Student: How does a small helical binder cover a greasy surface while also accommodating the charged residues around it? That is the problem posed by this site on a putative bacterial transcriptional regulator.

The target is: MLPVKRQNLGELEMAVLEHLWTSASGDAKGVHKSIGTQRGISLNTIQSTLERLFRKQLLKREKISHSYVYSPSVQRGELMTQLIDDVVKTLSGGKTDYLLSAFIDYAAREDESSLDRLEQLIAQRRADEPSDKNE

The starting minibinder, of 67 residues, is: STPLEELLIILLMLKKILEMQIAGNERAVAETGSEDYKEDLADVKWIHRITRNAIIIVRGLIAEENQ

Predicted complex (target, then binder):
Amino acid sequence: MLPVKRQNLGELEMAVLEHLWTSASGDAKGVHKSIGTQRGISLNTIQSTLERLFRKQLLKREKISHSYVYSPSVQRGELMTQLIDDVVKTLSGGKTDYLLSAFIDYAAREDESSLDRLEQLIAQRRADEPSDKNE
Amino acid sequence: STPLEELLIILLMLKKILEMQIAGNERAVAETGSEDYKEDLADVKWIHRITRNAIIIVRGLIAEENQ
């Protein structure tokens, strides 16, 4: 069974999205001038990237004169939440439980105070959290 | 530090662990050809990509807070 709704944004797609979050909107020539030329990327590739992001519903567009002006349909916070949720679901799904264990072990070895800090954050989170059904 | 900065630290640590796991799984595939290791490698690579993308977004959010 194929995974459903796996996010798969490449480096150029992310760069274009970051540019449009900063600039609010842009057409293909403006995006190309801003990020394409310094990366050695053609205008046609920028246009294809914008179309892919539009088809993924991450951009919206409006035709002004004879070209499209693109703008984000989701904000940074919304996409961040989606990506974090995907990571949590994958780590919690049983196939990658070893990654969570490795993360905790690495954090502890990288900085012994990291366990103390994590314990403090968990305790603070629990004190601030509205009661759930088990409490 | 801020909650976004703490999240960034956590994501950077996760990214490092994923990179070590990718290297380990690549060696295991090269040594055994096992389909189980190939499937694990694909999963770890996908998690690595979305972790990288999350880091980019969190850096942008931190920059917005600092302006």

Tutor: It meets the target with two helices, and each mutant is built on the running best and compared with it. The structures, and whether a substitution strengthens, weakens or maintains binding, are computed rather than measured.

Student: What does Q21H do in the binder's first helix?

Tutor: It scores level with the start, so glutamine stays. Histidine keeps the contacts with target Y98 and L99 and adds A102, while binder E6 loses touch with target L121.

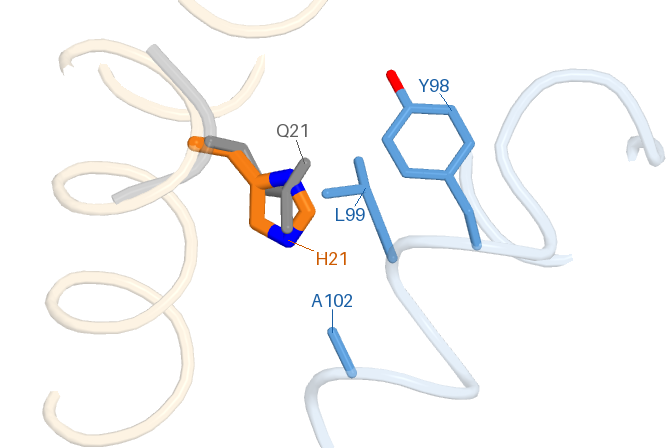
Q21H beside target Y98, L99 and A102, with the old side chain gray, the new one orange and target residues blue. Here and below, any dashes link polar atoms that lie close in one sampled model; the description keeps to bonds found in a majority of the models.

Student: And L11M, on the same helix?

Tutor: It ties with the start and is not kept. Leucine rests against target I84, whereas methionine finds no lasting partner. Binder L7 picks up I84, which may compensate.

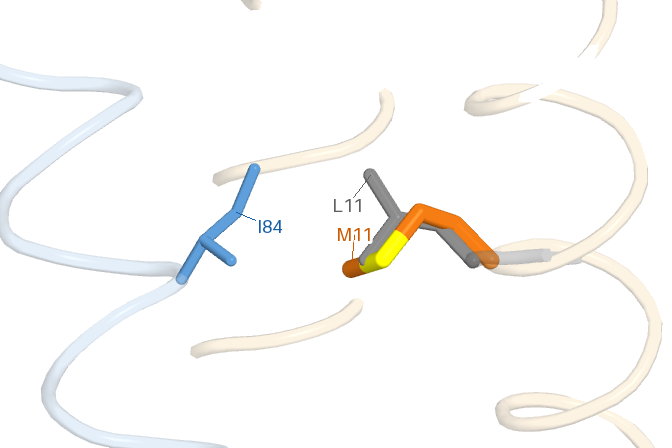
L11M with target I84.

Student: What about A54I in the second helix?

Tutor: This mutant outperforms the start in silico and becomes the running best. Alanine touches only target L83, while isoleucine also reaches I84. Several contacts shift elsewhere, but the larger hydrocarbon plausibly fills space that a methyl group leaves empty.

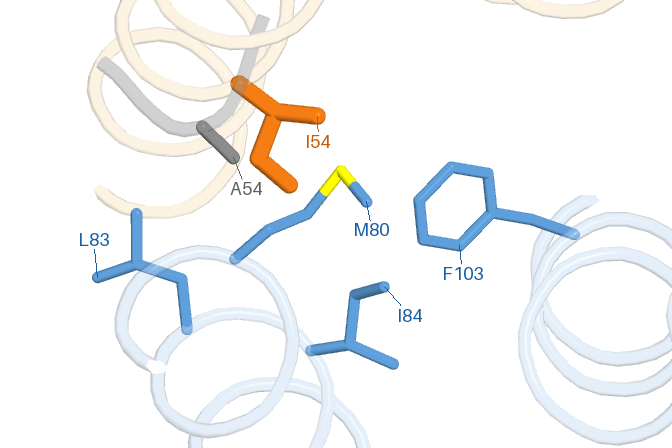
A54I among target M80, L83, I84 and F103.

Student: How does I17F fare in the first helix?

Tutor: It scores far above the running best and is carried forward. Isoleucine, though in contact in the starting design, has no steady partner once A54I is present. Phenylalanine lies against target L99, A102, F103 and Y106, suggesting that a broad ring suits this partly aromatic patch. Binder D36 and E39 also gain salt bridges to target K95.

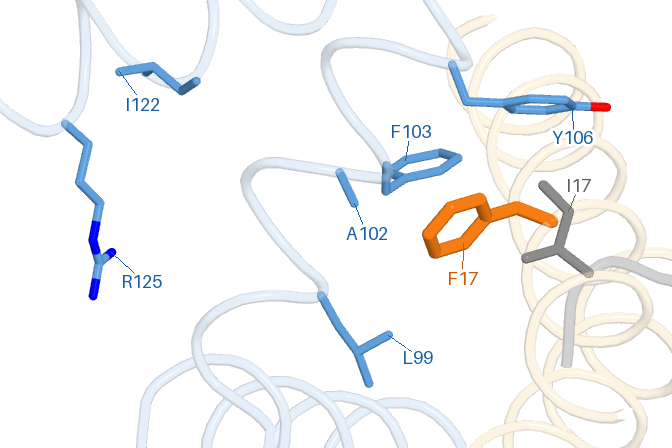
I17F with target L99, A102, F103 and Y106.

Student: What happens with I10D, earlier in that helix?

Tutor: It underperforms severely in silico and is dropped. Isoleucine nestles against target F103, R117 and L118. The mutant cannot be placed on the target reliably, so its contacts are unknown, but burying a charge beside nonpolar side chains is probably costly.

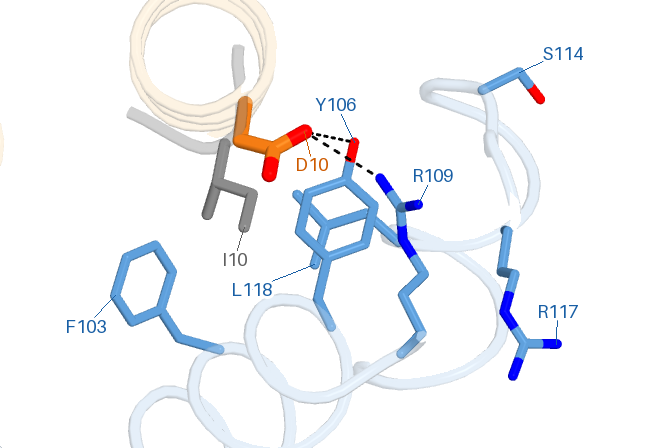
I10D with target F103, R117 and L118.

Student: And I50W, in the middle of the second helix?

Tutor: That scores far below the running best, so isoleucine remains. It sits on target L83 and V87. Tryptophan gives up L83, spreads over target N8, D86, V87 and T90, and makes a backbone hydrogen bond with N8. Nearby salt bridges rearrange, including loss of the one from binder D43 to target R6. The ring may be too bulky to fit without disturbing its neighbours.

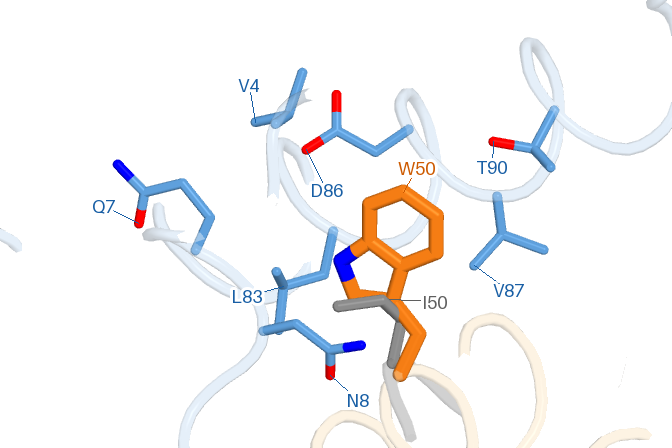
I50W among target N8, L83, D86, V87 and T90.

Student: What does I50T do at that position?

Tutor: It outperforms the running best in silico and joins A54I and I17F. Threonine keeps target L83 and V87, while binder W46 takes over a V87 contact from binder I47. A smaller branched side chain may let the helix settle more comfortably, though the contacts alone do not establish why.

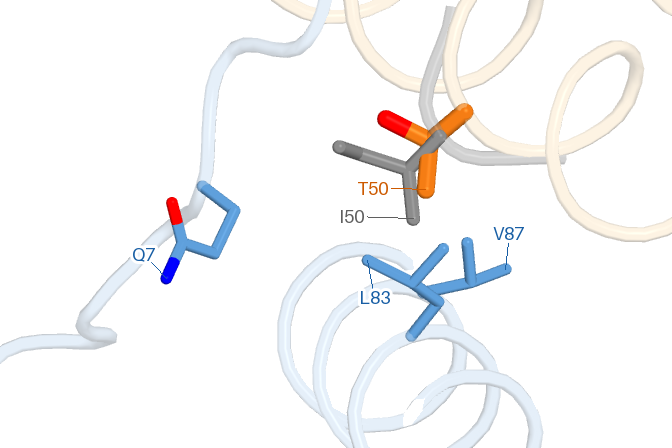
I50T with target Q7, L83 and V87.

Student: How about I10V in the first helix?

Tutor: The two designs score about the same, and isoleucine stays. Valine still reaches target F103, R117 and L118, so a slightly shorter hydrocarbon appears sufficient.

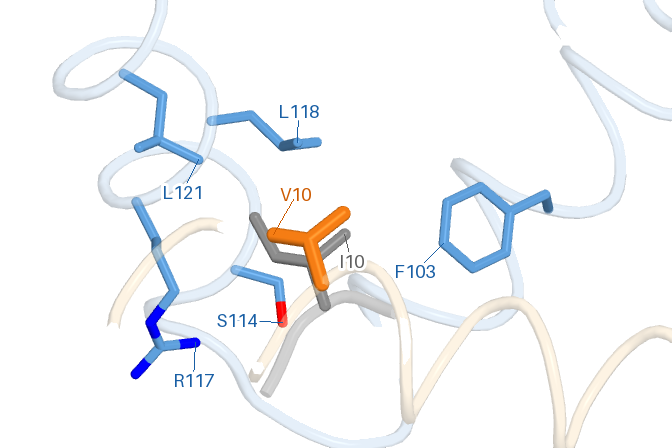
I10V beside target F103, R117 and L118.

Student: What comes of I47F in the second helix?

Tutor: The mutant scores below the running best and is set aside. Isoleucine touches target T90 and L91. Phenylalanine adds V87, T96 and L99, but farther along the helix, binder V58 loses target M80. Perhaps the ring gains local contact at the expense of the whole helix's fit.

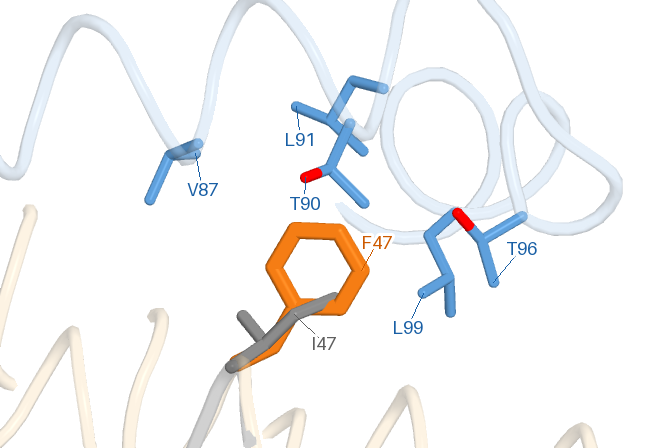
I47F among target V87, T90, L91, T96 and L99.

Student: And P3Y, near the binder's amino terminus?

Tutor: It makes no clear difference in silico, so proline stays. Proline has no regular partner, while tyrosine reaches target L121 and Q124. Such peripheral contact seems to add little.

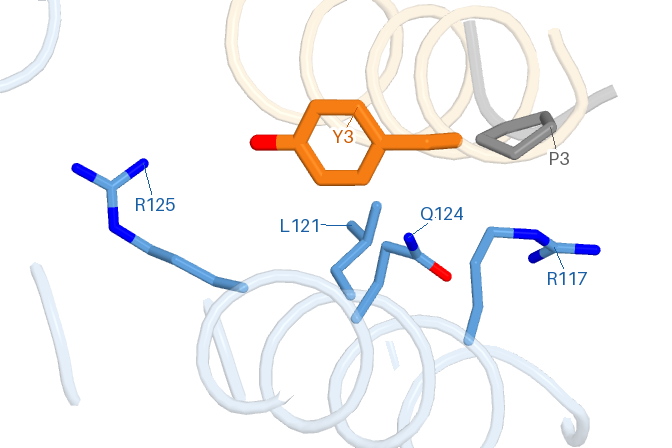
P3Y with target L121 and Q124.

Student: What about K16N in the first helix?

Tutor: It scores on a par with the running best and is not adopted. Lysine and asparagine both merely graze target Y106, so there is probably little to gain or lose in the exchange.

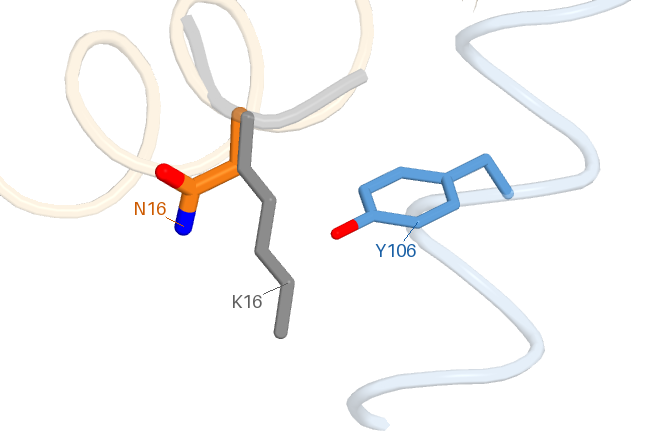
K16N beside target Y106.

Student: How does G60S do in the second helix?

Tutor: The predictions give a tie, leaving glycine in place. Glycine only brushes target R76, whereas serine hydrogen bonds to both R76 and E18. Binder I56 meanwhile loses its E18 contact. Exposed hydrogen bonds often just replace bonds to water, which could explain the result.

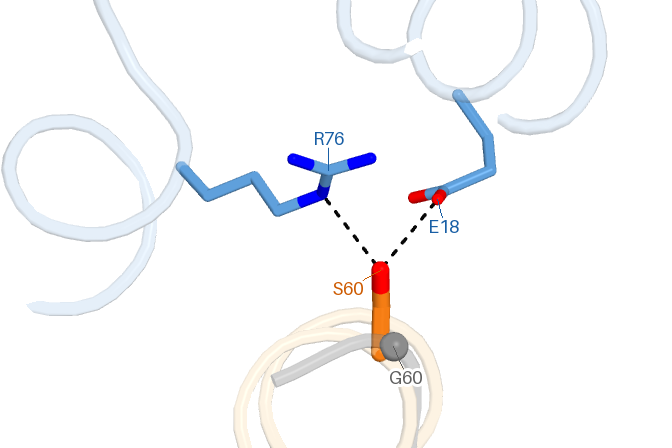
G60S with target E18 and R76.

Student: And I57E, about a turn away?

Tutor: It falls far below the running best in silico and is discarded. Isoleucine fits among target M14, W21, R76, L79 and M80. Glutamate forms a salt bridge with R76, but loses L79 and brings its negative charge close to target E18. Binder I56 loses its contacts too. Charge burial and repulsion likely outweigh the new ion pair.

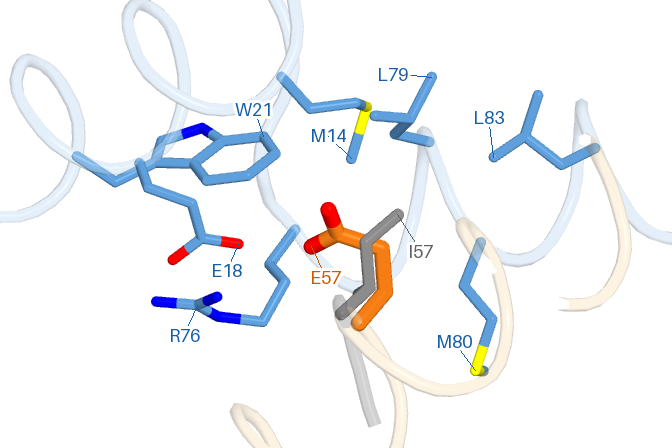
I57E among target M14, E18, W21, R76, L79 and M80.

Student: What does I56R do next door?

Tutor: It matches the running best in silico and is not retained. Isoleucine leans on target M14 and E18. Arginine keeps M14 and pairs with target E11, but also approaches the positive target R39, so attraction and repulsion may cancel.

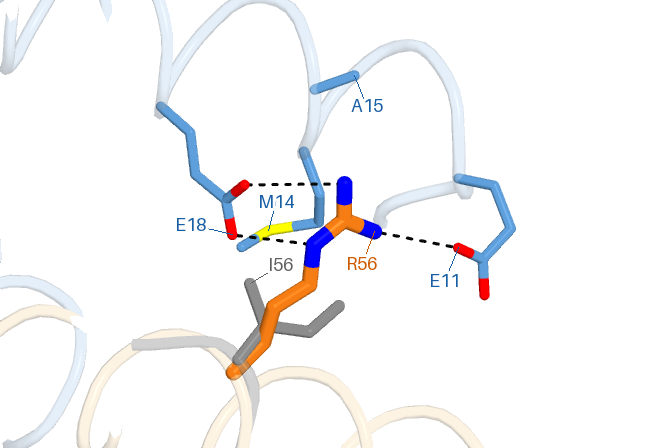
I56R with target E11, M14 and E18.

Student: What about F17Y in the first helix?

Tutor: Tyrosine scores level with phenylalanine, which stays. Both rings cover target L99, A102, F103 and Y106, although binder Q21 loses L99 in the mutant. The ring seems to be what matters, with no evident benefit from the hydroxyl.

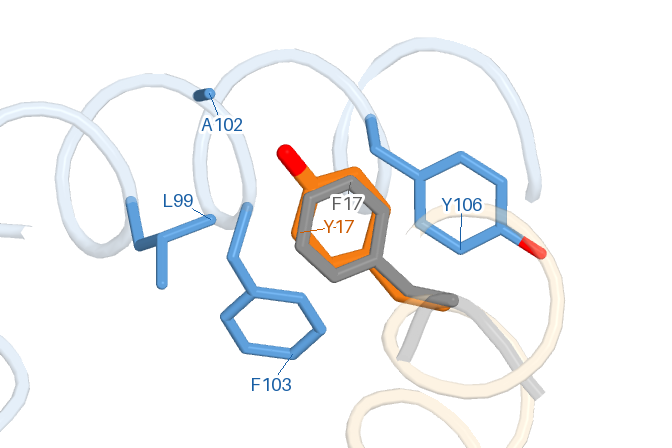
F17Y against target L99, A102, F103 and Y106.

Student: And R52K in the second helix?

Tutor: The computed ranking hardly moves, and arginine is kept. It forms a salt bridge with target E11, while lysine holds no steady contact. That bridge therefore appears dispensable.

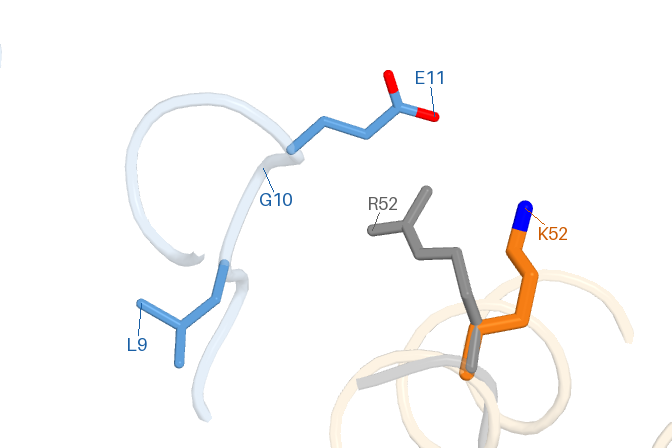
R52K near target L9, G10 and E11.

Student: How does I57D fare?

Tutor: It underperforms by a wide margin in silico, so isoleucine stays in its pocket of target M14, W21, R76, L79 and M80. No trustworthy bound arrangement emerges for the mutant. As with glutamate, the likely difficulty is a carboxylate in largely nonpolar surroundings.

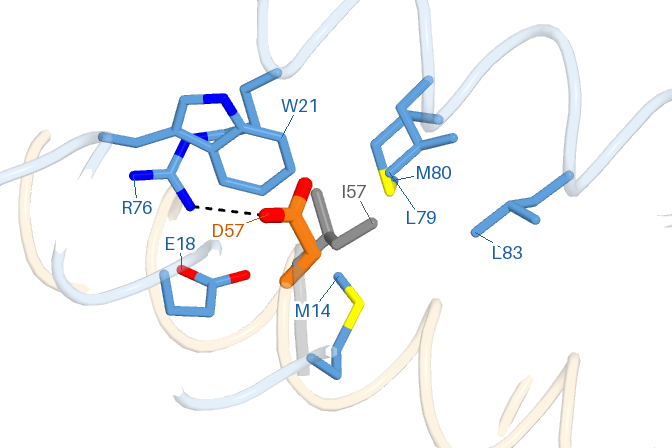
I57D with target M14, W21, R76, L79 and M80.

Student: What happens with V44Y, earlier in the second helix?

Tutor: It scores neither clearly above nor below the running best and is left out. Valine scarcely reaches target L99. Tyrosine rests on it and hydrogen bonds to target Y98, but binder Q21 loses L99, possibly offsetting the gain.

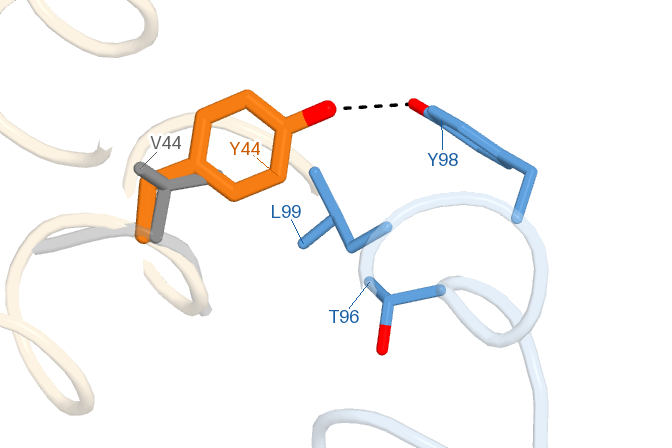
V44Y beside target T96, Y98 and L99.

Student: And E64Q, near the end of that helix?

Tutor: It comes out even in silico, so glutamate remains. The salt bridge to target R76 becomes a hydrogen bond, suggesting that a neutral polar partner serves about as well.

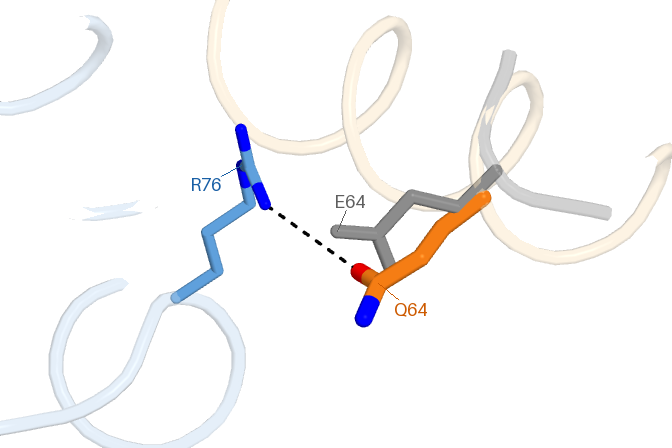
E64Q with target R76.

Student: Which design is best overall?

Tutor: The one carrying A54I, I17F and I50T. It scores far above the start, and its interface is predicted with confidence.

Its sequence is: STPLEELLIILLMLKKFLEMQIAGNERAVAETGSEDYKEDLADVKWIHRTTRNIIIIVRGLIAEENQ

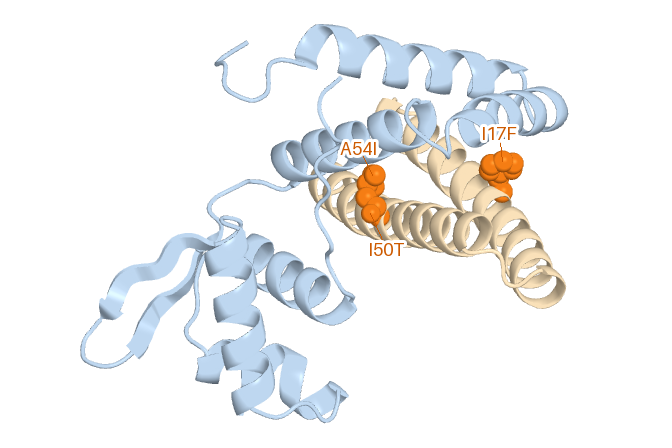
The whole final complex, with the target pale blue, the binder pale orange and the side chains that differ from the start as orange spheres.

Student: So what does this target want from a binder?

Tutor: The predictions favor nonpolar side chains sized to fit. On the binder's first helix, that means phenylalanine or tyrosine at 17, against target L99, A102, F103 and Y106, and isoleucine or valine at 10. On the second, they favor isoleucine at 54 against target L83 and I84, isoleucine at 57 beside target M14, W21 and M80, and a compact threonine at 50. Binder W46 and N53 also hydrogen bond to the target's backbone, though no mutant tests their importance.

The modelled rim is more tolerant: the salt bridges from binder positions 52 and 64 can each be given up, and extra contacts from 3, 44 or 60 bring no clear gain. The predictions argue against acidic side chains at binder positions 10 and 57, even with a target arginine nearby, and against bulky rings at 47 and 50, even though they touch more of the target.